# Interface mutations in a helical minibinder designed against Cas2

Target, the CRISPR-associated endoribonuclease Cas2 from Sulfolobaceae: MYVVVAYDISDEKVRGKVRRLLRRYGLSYISRSVYGGRLSWNRSLFLSEKIAKLLEERDTAAIIPVQNADFGRTLIISKDKVSRHHLQVNFAGEDI

Starting design, a 64-residue minibinder: MMDNNTRKELKEMFEKAARMFRRLIKDLDGSSETERALRELFESLAADLEAMIRQLEAEAAAES

Modelled complex:
């Protein structure tokens, strides 16, 4: 699976830690604040949790699968929080 | 059904992410195939997040 990792991190020290972590996971620079490479789903989850620990409240990041796998697996990352970007709520569930 | 605190947290997460993608789009000039592909990807994700934000806002208003 190929992923793109994007981040918006204010503190340069935190940004440096995240860049080193991304490189440790085998990801390479693509563009400013954008890394990419091959990463399994399970390793993407581990990476997302490690990033979440490093971020501050104003920071955010995303791990985006870019093959035709499932955009619903995009991981949105904030301080100590990770969520999928796609809501799986069904309107039929309003009766539940 | 999602409670109000969870809805607020998701909205804030999605707002920050949408803002990030819109900023990254501005940094991409489309000079290469990679930058054009990234721009299209980020535009699609930002639009999806903005739509989900509107849905969360509508659900909060319906419950007030």
């Amino acid at each position: 699976m190929y992923v793109v990792v994007a981040y918006d991190i204010s503190d340069e020290k935190v940004r440096g830690k995240v860049r080193r972590l991304l490189r440790r996971y085998g990801l390479s620079y693509i563009s400013r604040s954008v890394y990419g490479g091959r990463l399994s789903w399970n390793r993407s989850l581990f990476l997302s949790e490690k990033i979440a620990k490093l971020l501050e409240e104003r920071d955010t990041a995303a791990i985006i699968p870019v093959q035709n796998a499932d955009f619903g697996r995009t991981l949105i990352i904030s301080k100590d929080k990770v969520s999928r970007h796609h809501l799986q709520v069904n309107f039929a569930g309003e009766d539940i | 059904m999602m409670d109000n605190n969870t809805r607020k947290e998701l909205k804030e997460m999605f707002e920050k992410a949408a803002r990030m993608f819109r900023r990254l789009i501005k940094d991409l000039d489309g000079s290469s195939e990679t930058e054009r592909a990234l721009r299209e990807l980020f535009e699609s994700l930002a639009a999806d997040l903005e739509a989900m934000i509107r849905q969360l806002e509508a659900e909060a208003a319906a419950e007030s």

The site consisted mainly of target β-strands, with a nonpolar patch (Val4, Ala6, Val34, Ala62, Ile64 and Ile76) bordered by polar residues such as Asp8, Ser78, Lys81 and His85. Two binder helices lay across it. Helix 1 combined packing by Met13, Phe14, Ala17, Met20 and Phe21 with polar contacts from Glu9, Lys16 and Arg23. Helix 2 presented a largely hydrophobic face that included Leu38, Leu41, Phe42 and Leu45.

All structures and changes in binding were predicted by computation, and none was confirmed by measurement.

## 1. Lys16Gln/Met20Leu

Lys16Gln/Met20Leu ranked far below the starting design and could not be placed reliably on the target. Binder Lys16 had hydrogen-bonded to target Ser78 and the Glu57 backbone, while Met20 had rested against target Ala6, Tyr7, Asp8, Thr60 and Ala61. Glutamine lacks lysine's charge and leucine lacks methionine's flexible reach, so either could have been responsible.

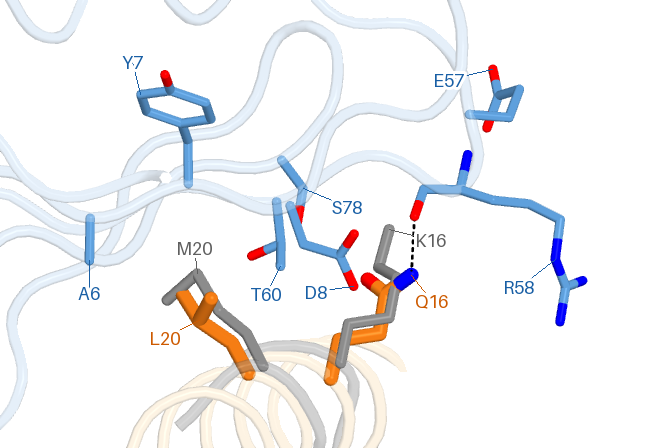
Met20Leu and Lys16Gln, with old side chains in gray, new ones in orange, and target residues including Ala6, Asp8, Glu57 and Ser78 in blue. Each close-up shows one of several predicted models, with close polar atoms joined by dashes; the text follows the consensus of the predictions, so the two can differ.

## 2. Arg23Glu/Phe42Trp/Met52Val

Arg23Glu/Phe42Trp/Met52Val was a much poorer predicted binder, with no dependable model of the complex. Binder Arg23 had formed a salt bridge with target Asp8, which glutamate would probably repel. Tryptophan may also have crowded target Val4 and Val34, and valine may have fallen short of target His85 and Leu87.

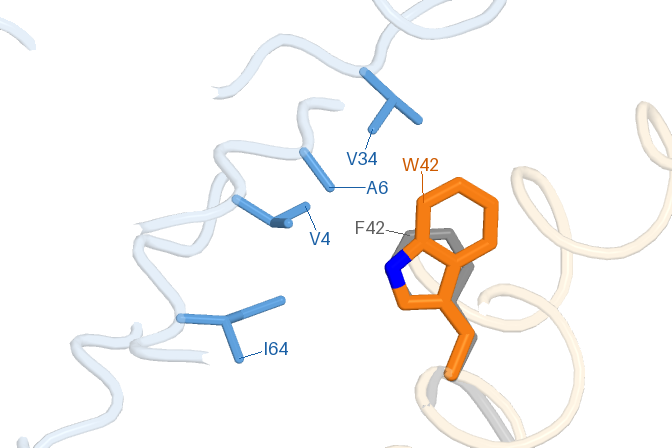
Phe42Trp, overlaid on the earlier pose, with target Val4, Ala6, Val34 and Ile64.

## 3. Lys16Asn/Asp27Tyr

With Lys16Asn/Asp27Tyr, the modelled interaction got weaker. The short asparagine lost both of lysine's hydrogen bonds and only grazed target Thr60. New packing of binder Tyr27 against target Arg32, and of binder Leu41 against target Val4, apparently did not compensate.

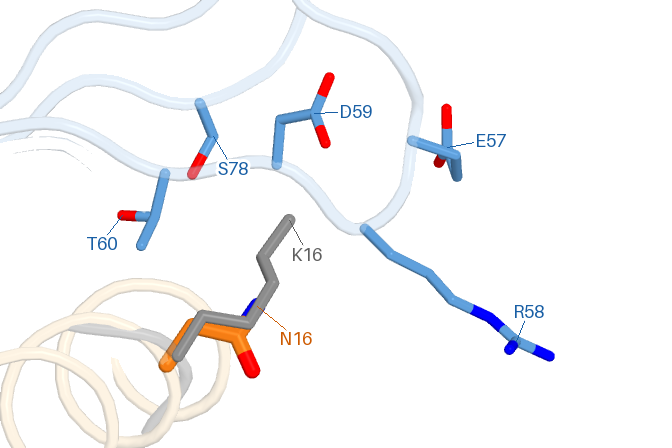
Lys16Asn beside target Glu57, Thr60 and Ser78.

## 4. Met13Tyr/Leu41Ile

Met13Tyr/Leu41Ile ranked lower than the running best. Tyrosine kept most of methionine's packing and added hydrogen bonds to the backbone of target Ile76 and Ser83, but isoleucine only brushed target Ile64, Val66 and Phe71, where leucine had packed. Binder Glu9 also lost its salt bridge to target Lys81, and binder Lys16 its bond to target Ser78. These losses plausibly outweighed the gains.

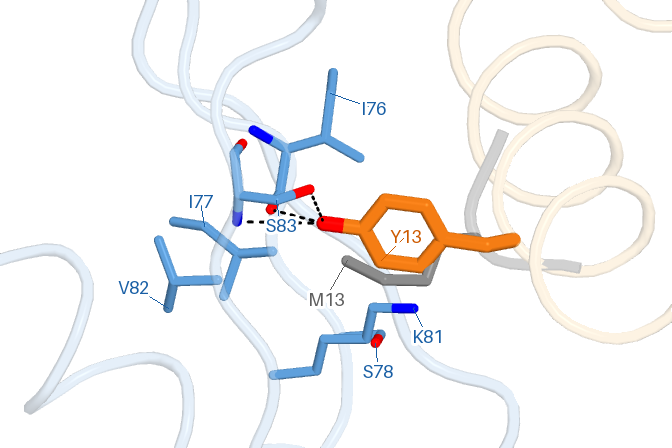
Met13Tyr among target Ile76, Ser78, Lys81 and Ser83.

## 5. Ala17Ser/Met20Phe/Leu56Gln

Predicted binding fell sharply with Ala17Ser/Met20Phe/Leu56Gln, and the binder's placement became uncertain. Serine introduced a hydroxyl where alanine had met nonpolar target Ile76, and a rigid ring may not have fitted methionine's space by target Ala6 and Thr60. Binder Leu56 had made only marginal contact with target Leu87.

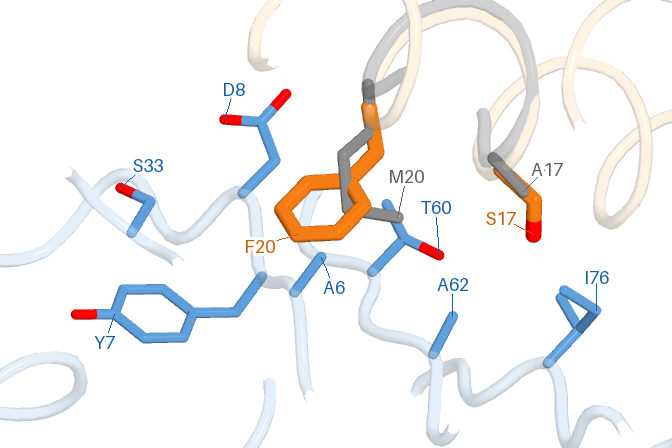
Met20Phe and Ala17Ser, overlaid on the earlier pose, with target Ala6, Thr60 and Ile76.

## 6. Met20Thr/Gln55Trp

The Met20Thr/Gln55Trp variant ranked much lower and gave no trustworthy bound structure. Short, β-branched threonine probably could not span the surface that methionine had covered. Binder Gln55 had scarcely reached target Phe91, although a penalty from the bulky tryptophan could not be excluded.

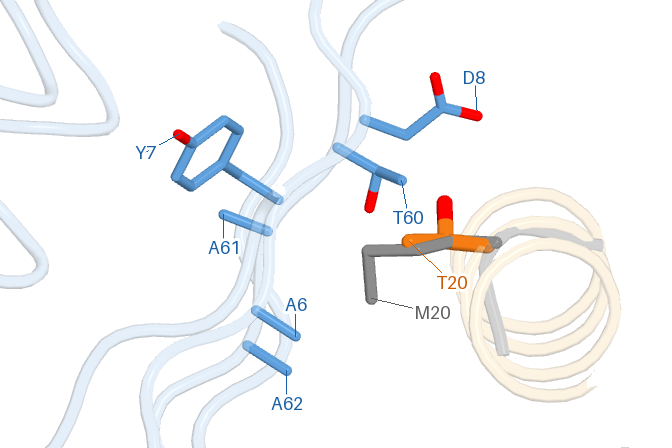
Met20Thr, overlaid on the earlier pose, with target Ala6, Tyr7, Asp8 and Thr60.

## 7. Lys16Trp/Phe42Tyr

Lys16Trp/Phe42Tyr greatly weakened the modelled interaction and left the binding geometry unresolved. Tryptophan removed the charged amine suited to target Ser78 and the Glu57 backbone. Tyrosine added a hydroxyl that may have lacked a partner beside target Val4 and Val34.

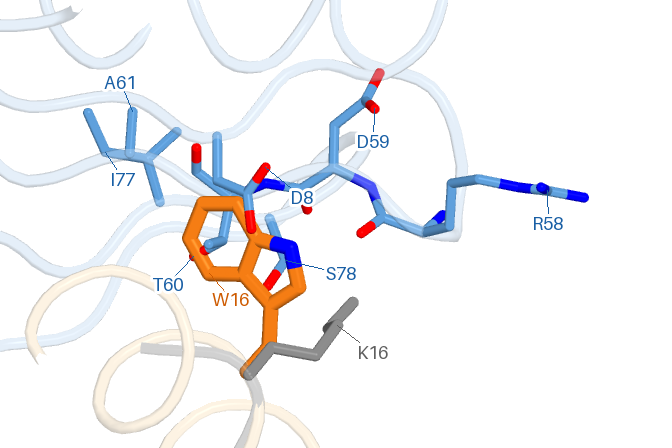
Lys16Trp, overlaid on the earlier pose, with target Asp59, Thr60 and Ser78.

## 8. Phe14Thr/Asp48Lys/Leu49Lys

Phe14Thr/Asp48Lys/Leu49Lys was a poorer predicted binder. Phenylalanine had covered target Ile76, His85 and Leu87, whereas threonine held no persistent contact. Binder Lys49 gained a hydrogen bond to target His85, but binder positions 48 and 52 no longer packed against that histidine, and Lys16 lost its bond to target Ser78. The thinner packing was a likely cost.

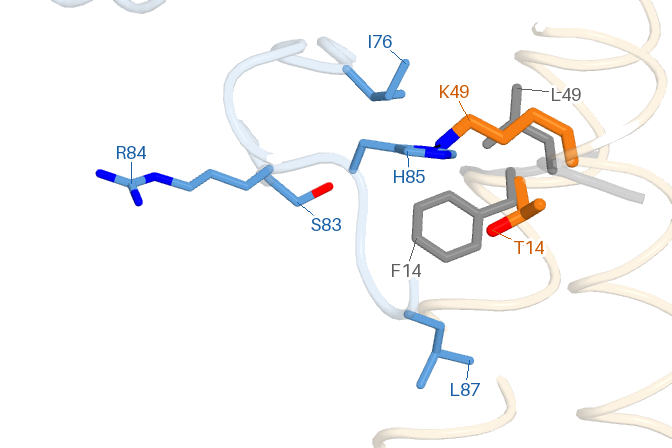
Phe14Thr and Leu49Lys near target Ile76, His85 and Leu87.

## 9. Phe14Val/Lys16Glu

Phe14Val/Lys16Glu ranked far lower, and no reliable complex emerged. A glutamate carboxylate cannot replace lysine as a hydrogen-bond donor and may have been repelled by target Glu57 and Asp59. Valine also offered less surface than phenylalanine to target Ile76 and His85.

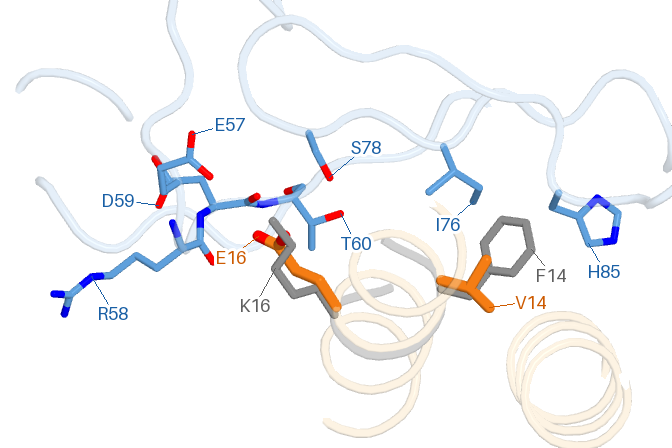
Lys16Glu and Phe14Val, overlaid on the earlier pose, with target Glu57, Asp59, Ile76 and His85.

## 10. Leu24Phe/Asp48Glu

The modelled interaction was weaker for Leu24Phe/Asp48Glu. Phenylalanine packed against target Ala6, Ser33 and Val34, which leucine had only skimmed. However, glutamate made less contact with target His85 than aspartate had, and binder Phe14 lost target Leu87. Filling one part of the interface may have loosened another.

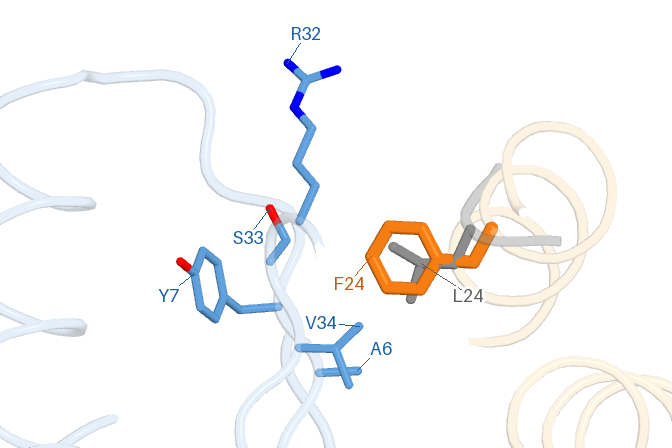
Leu24Phe beside target Ala6, Ser33 and Val34.

## 11. Thr34Val/Phe42Val/Gln55Val

Thr34Val/Phe42Val/Gln55Val produced a far poorer predicted binder that could not be positioned with confidence. Binder Thr34 and Gln55 had been peripheral, whereas Phe42 had sat against target Val4 and Val34. Removing its ring probably left that hydrophobic patch underfilled, though the mutation was not tested alone.

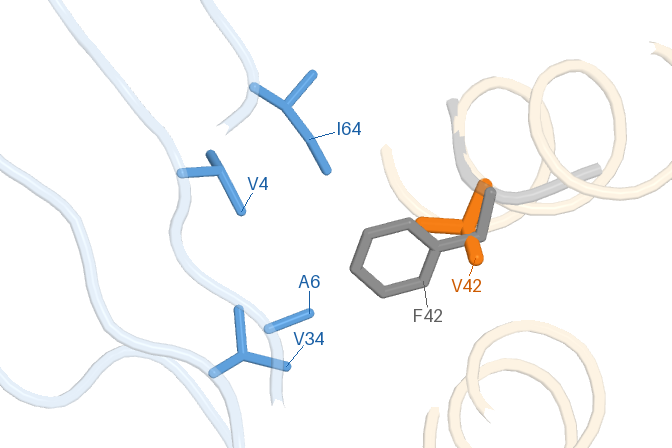
Phe42Val, overlaid on the earlier pose, with target Val4, Ala6, Val34 and Ile64.

## 12. Met13Leu/Lys16Arg/Glu35Pro

Met13Leu/Lys16Arg/Glu35Pro ranked far below the running best. Leucine retained only target Ile76 from methionine's broad footprint. Arginine bonded to target Thr60 in place of Glu57 and Ser78, suggesting that charge alone did not reproduce lysine's role. Proline may also have disturbed helix 2, although that helix gained contacts with target Val4 and Phe71.

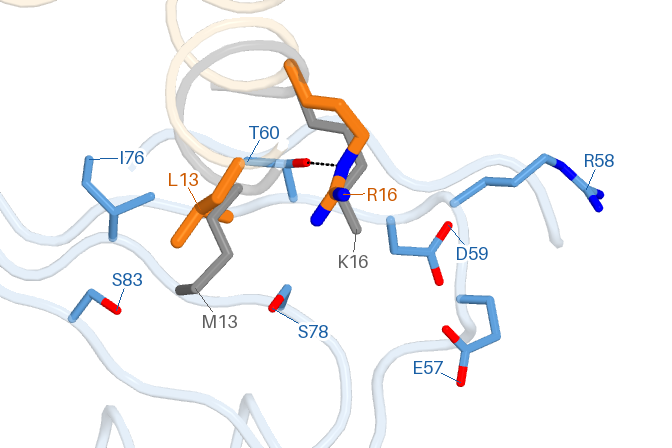
Met13Leu and Lys16Arg with target Glu57, Thr60, Ile76 and Ser78.

## 13. Leu10Met/Arg23Glu/Phe42Met

With Leu10Met/Arg23Glu/Phe42Met, the modelled interaction became much weaker and its geometry uncertain. An acid again replaced the salt-bridge partner of target Asp8, and a flexible chain replaced the ring over target Val4 and Val34. Either seemed a likelier cause than the change at binder Leu10, which had hardly touched the target.

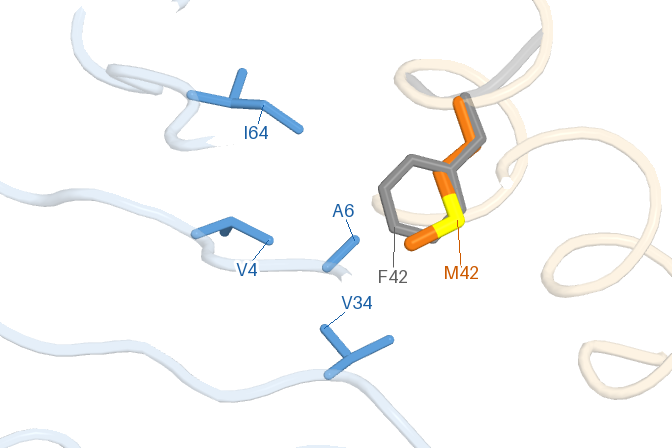
Phe42Met, overlaid on the earlier pose, with target Val4, Ala6, Val34 and Ile64.

## 14. Thr6Ser/Met13Phe/Glu33Arg

Thr6Ser/Met13Phe/Glu33Arg ranked higher than the starting design and became the running best, carrying all three mutations forward. Binder Glu33 had made no lasting contact, but arginine lay against target Asp95 and formed a salt bridge with it. Binder Asp27 gained a salt bridge to target Arg32, and binder Leu38 and Leu41 reached target Ile96 and Val4, respectively.

Phenylalanine preserved most of methionine's packing, and binder position 6 stayed out of the interface. Losses included the salt bridge between binder Glu9 and target Lys81. The new charge pair at target Asp95 was a plausible source of the improvement, but its contribution was not isolated.

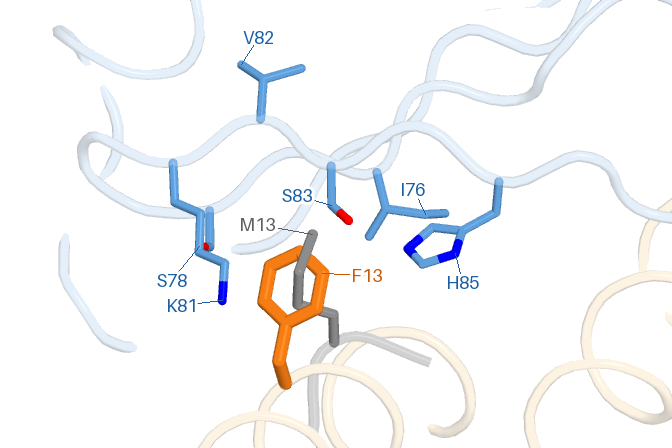
Met13Phe among target Ile76, Ser78, Lys81 and Ser83.

## 15. Arg33Asn/Ala37Tyr

Compared with the new running best, Arg33Asn/Ala37Tyr was a much poorer predicted binder. Neither new side chain held target Asp95, although tyrosine kept alanine's contacts with target Phe91 and Ile96. Binder Leu38 lost target Ile96, and binder Ser44 lost a hydrogen bond to the target Gln88 backbone. Both the missing charge and the added bulk may have loosened helix 2.

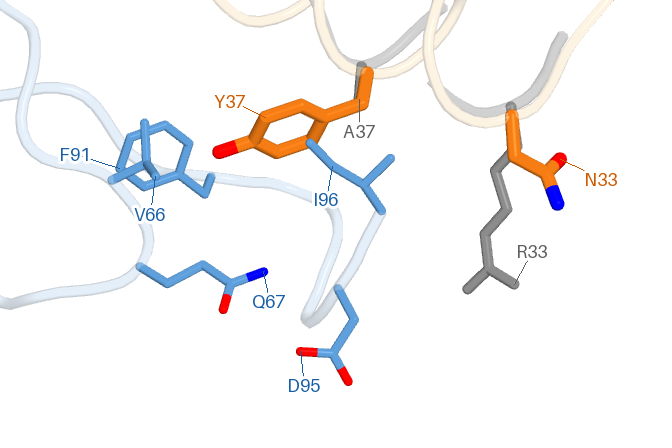
Ala37Tyr and Arg33Asn near target Phe91, Asp95 and Ile96.

## 16. Phe13Glu/Leu28Ile

Phe13Glu/Leu28Ile made the modelled interaction far weaker. Glutamate only grazed target Ile76, Ser78 and Lys81, where the ring had packed, and isoleucine in the binder's loop lost a faint contact with target Ser31. Binder Glu9 regained its salt bridge, but this apparently could not make up for losses that included the nonpolar packing at position 13.

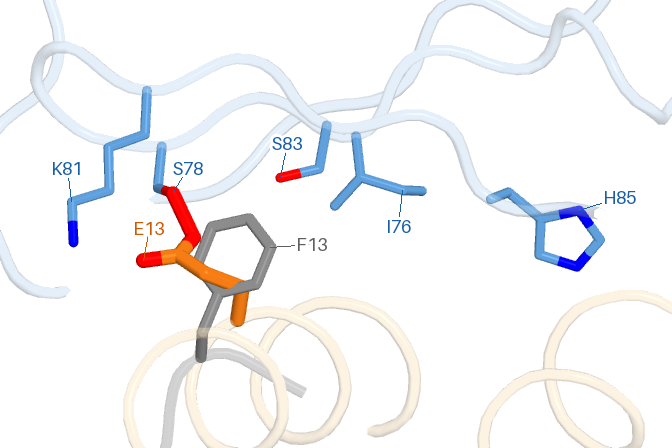
Phe13Glu beside target Ile76, Ser78, Lys81 and Ser83.

## 17. Leu28His/Ala37His/Leu45Val

Leu28His/Ala37His/Leu45Val ranked much lower. Binder His28 added hydrogen bonds to target Ser31 and the Arg32 backbone, but His37 kept only target Phe91, and binder Arg33 and Leu38 lost their packing against target Asp95 and Ile96. Valine retained target Ile64 while exchanging Leu87 for Val89. As with tyrosine, a large residue at binder position 37 may have displaced the target's C-terminal tail.

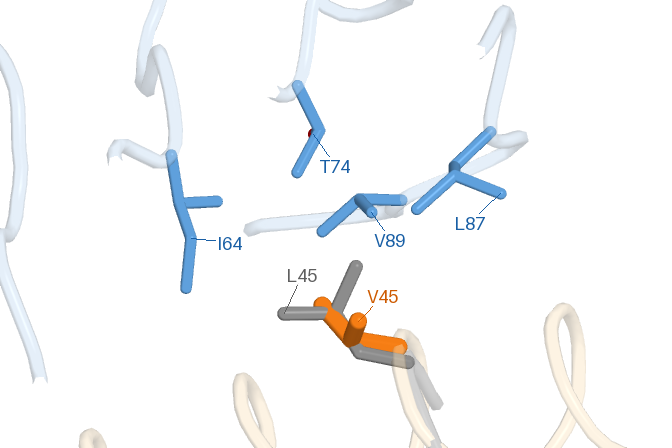
Leu45Val with target Ile64, Thr74, Leu87 and Val89.

## 18. Phe13Met/Phe14Asn

Phe13Met/Phe14Asn was a better predicted binder, and both mutations passed into the running best. The restored methionine lay along target Ser78, Lys81, Val82 and Ser83. Binder Phe14 had by then packed only against target His85, and asparagine kept that contact while adding a hydrogen bond, a natural pairing for an amide and an imidazole.

Binder Glu9 recovered its salt bridge to target Lys81, and binder Lys16 its contacts with target Thr60 and Ser78. This fuller polar network may have explained the gain, which could not be assigned to either mutation alone.

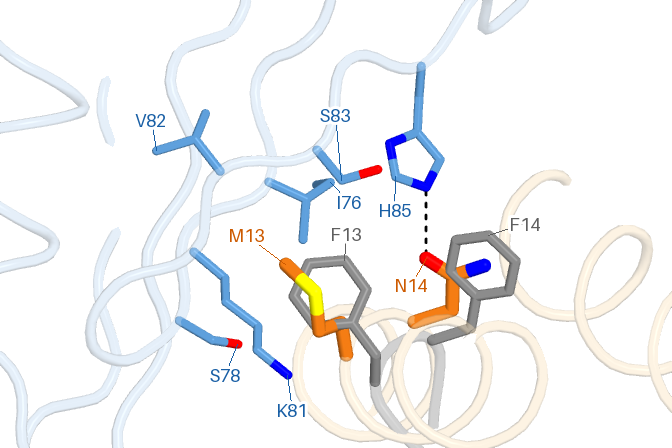
Phe13Met and Phe14Asn with target Ser78, Lys81, Val82, Ser83 and His85.

## 19. Asn14Asp/Leu45Ala

Asn14Asp/Leu45Ala weakened the modelled interaction considerably, leaving no credible bound arrangement. Aspartate lacks asparagine's donor group and adds a charge, which may have disrupted the pairing with target His85. Alanine probably left a gap where leucine had met target Ile64 and Leu87.

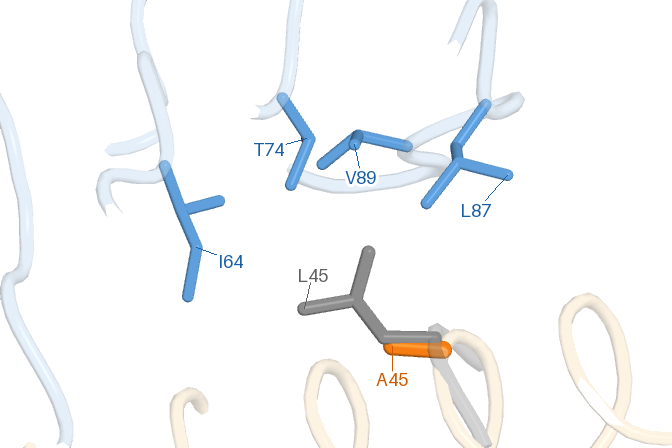
Leu45Ala, overlaid on the earlier pose, with target Ile64, Thr74, Leu87 and Val89.

## The final design and the target's preferences

The best design was variant 18, which differed from the start by Thr6Ser/Phe14Asn/Glu33Arg. It ranked far above the starting design, and its interface was predicted with confidence.

Final sequence: MMDNNSRKELKEMNEKAARMFRRLIKDLDGSSRTERALRELFESLAADLEAMIRQLEAEAAAES

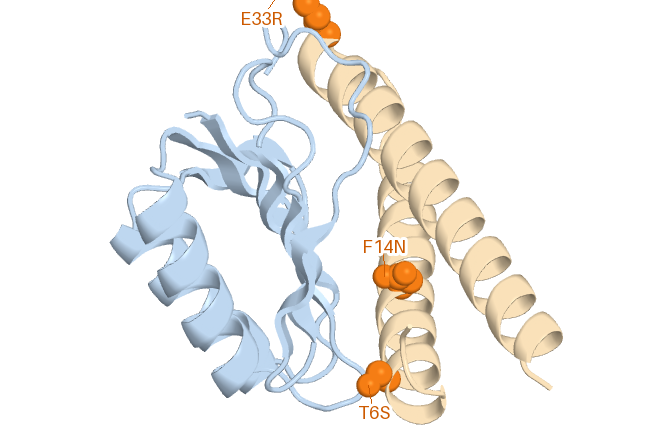
The whole final complex, with the target in pale blue, the binder in pale orange and side chains that differ from the start as orange spheres.

Because every variant combined mutations, the preferences at single positions remained inferences. On binder helix 1, the predictions favored flexible methionine at position 20 and a sizeable nonpolar side chain at 13, either methionine or phenylalanine. Around these they favored matched polar partners: Lys16 for target Ser78 and the Glu57 backbone, Arg23 for target Asp8, and Asn14 for target His85.

On binder helix 2, they favored Phe42 and leucines at 38, 41 and 45 over the patch formed by target Val4, Val34 and Ile64. A long, positive Arg33 and a small Ala37 suited target Asp95 and Ile96.

The predictions argued against acids at binder positions 13, 14, 16 and 23, bulk at 37 and shorter side chains at 45. Every variant that replaced binder Lys16, Met20 or Phe42 ranked lower, even when the substitution was conservative. Extra hydrogen bonds were generally not favored when they came at the expense of established packing.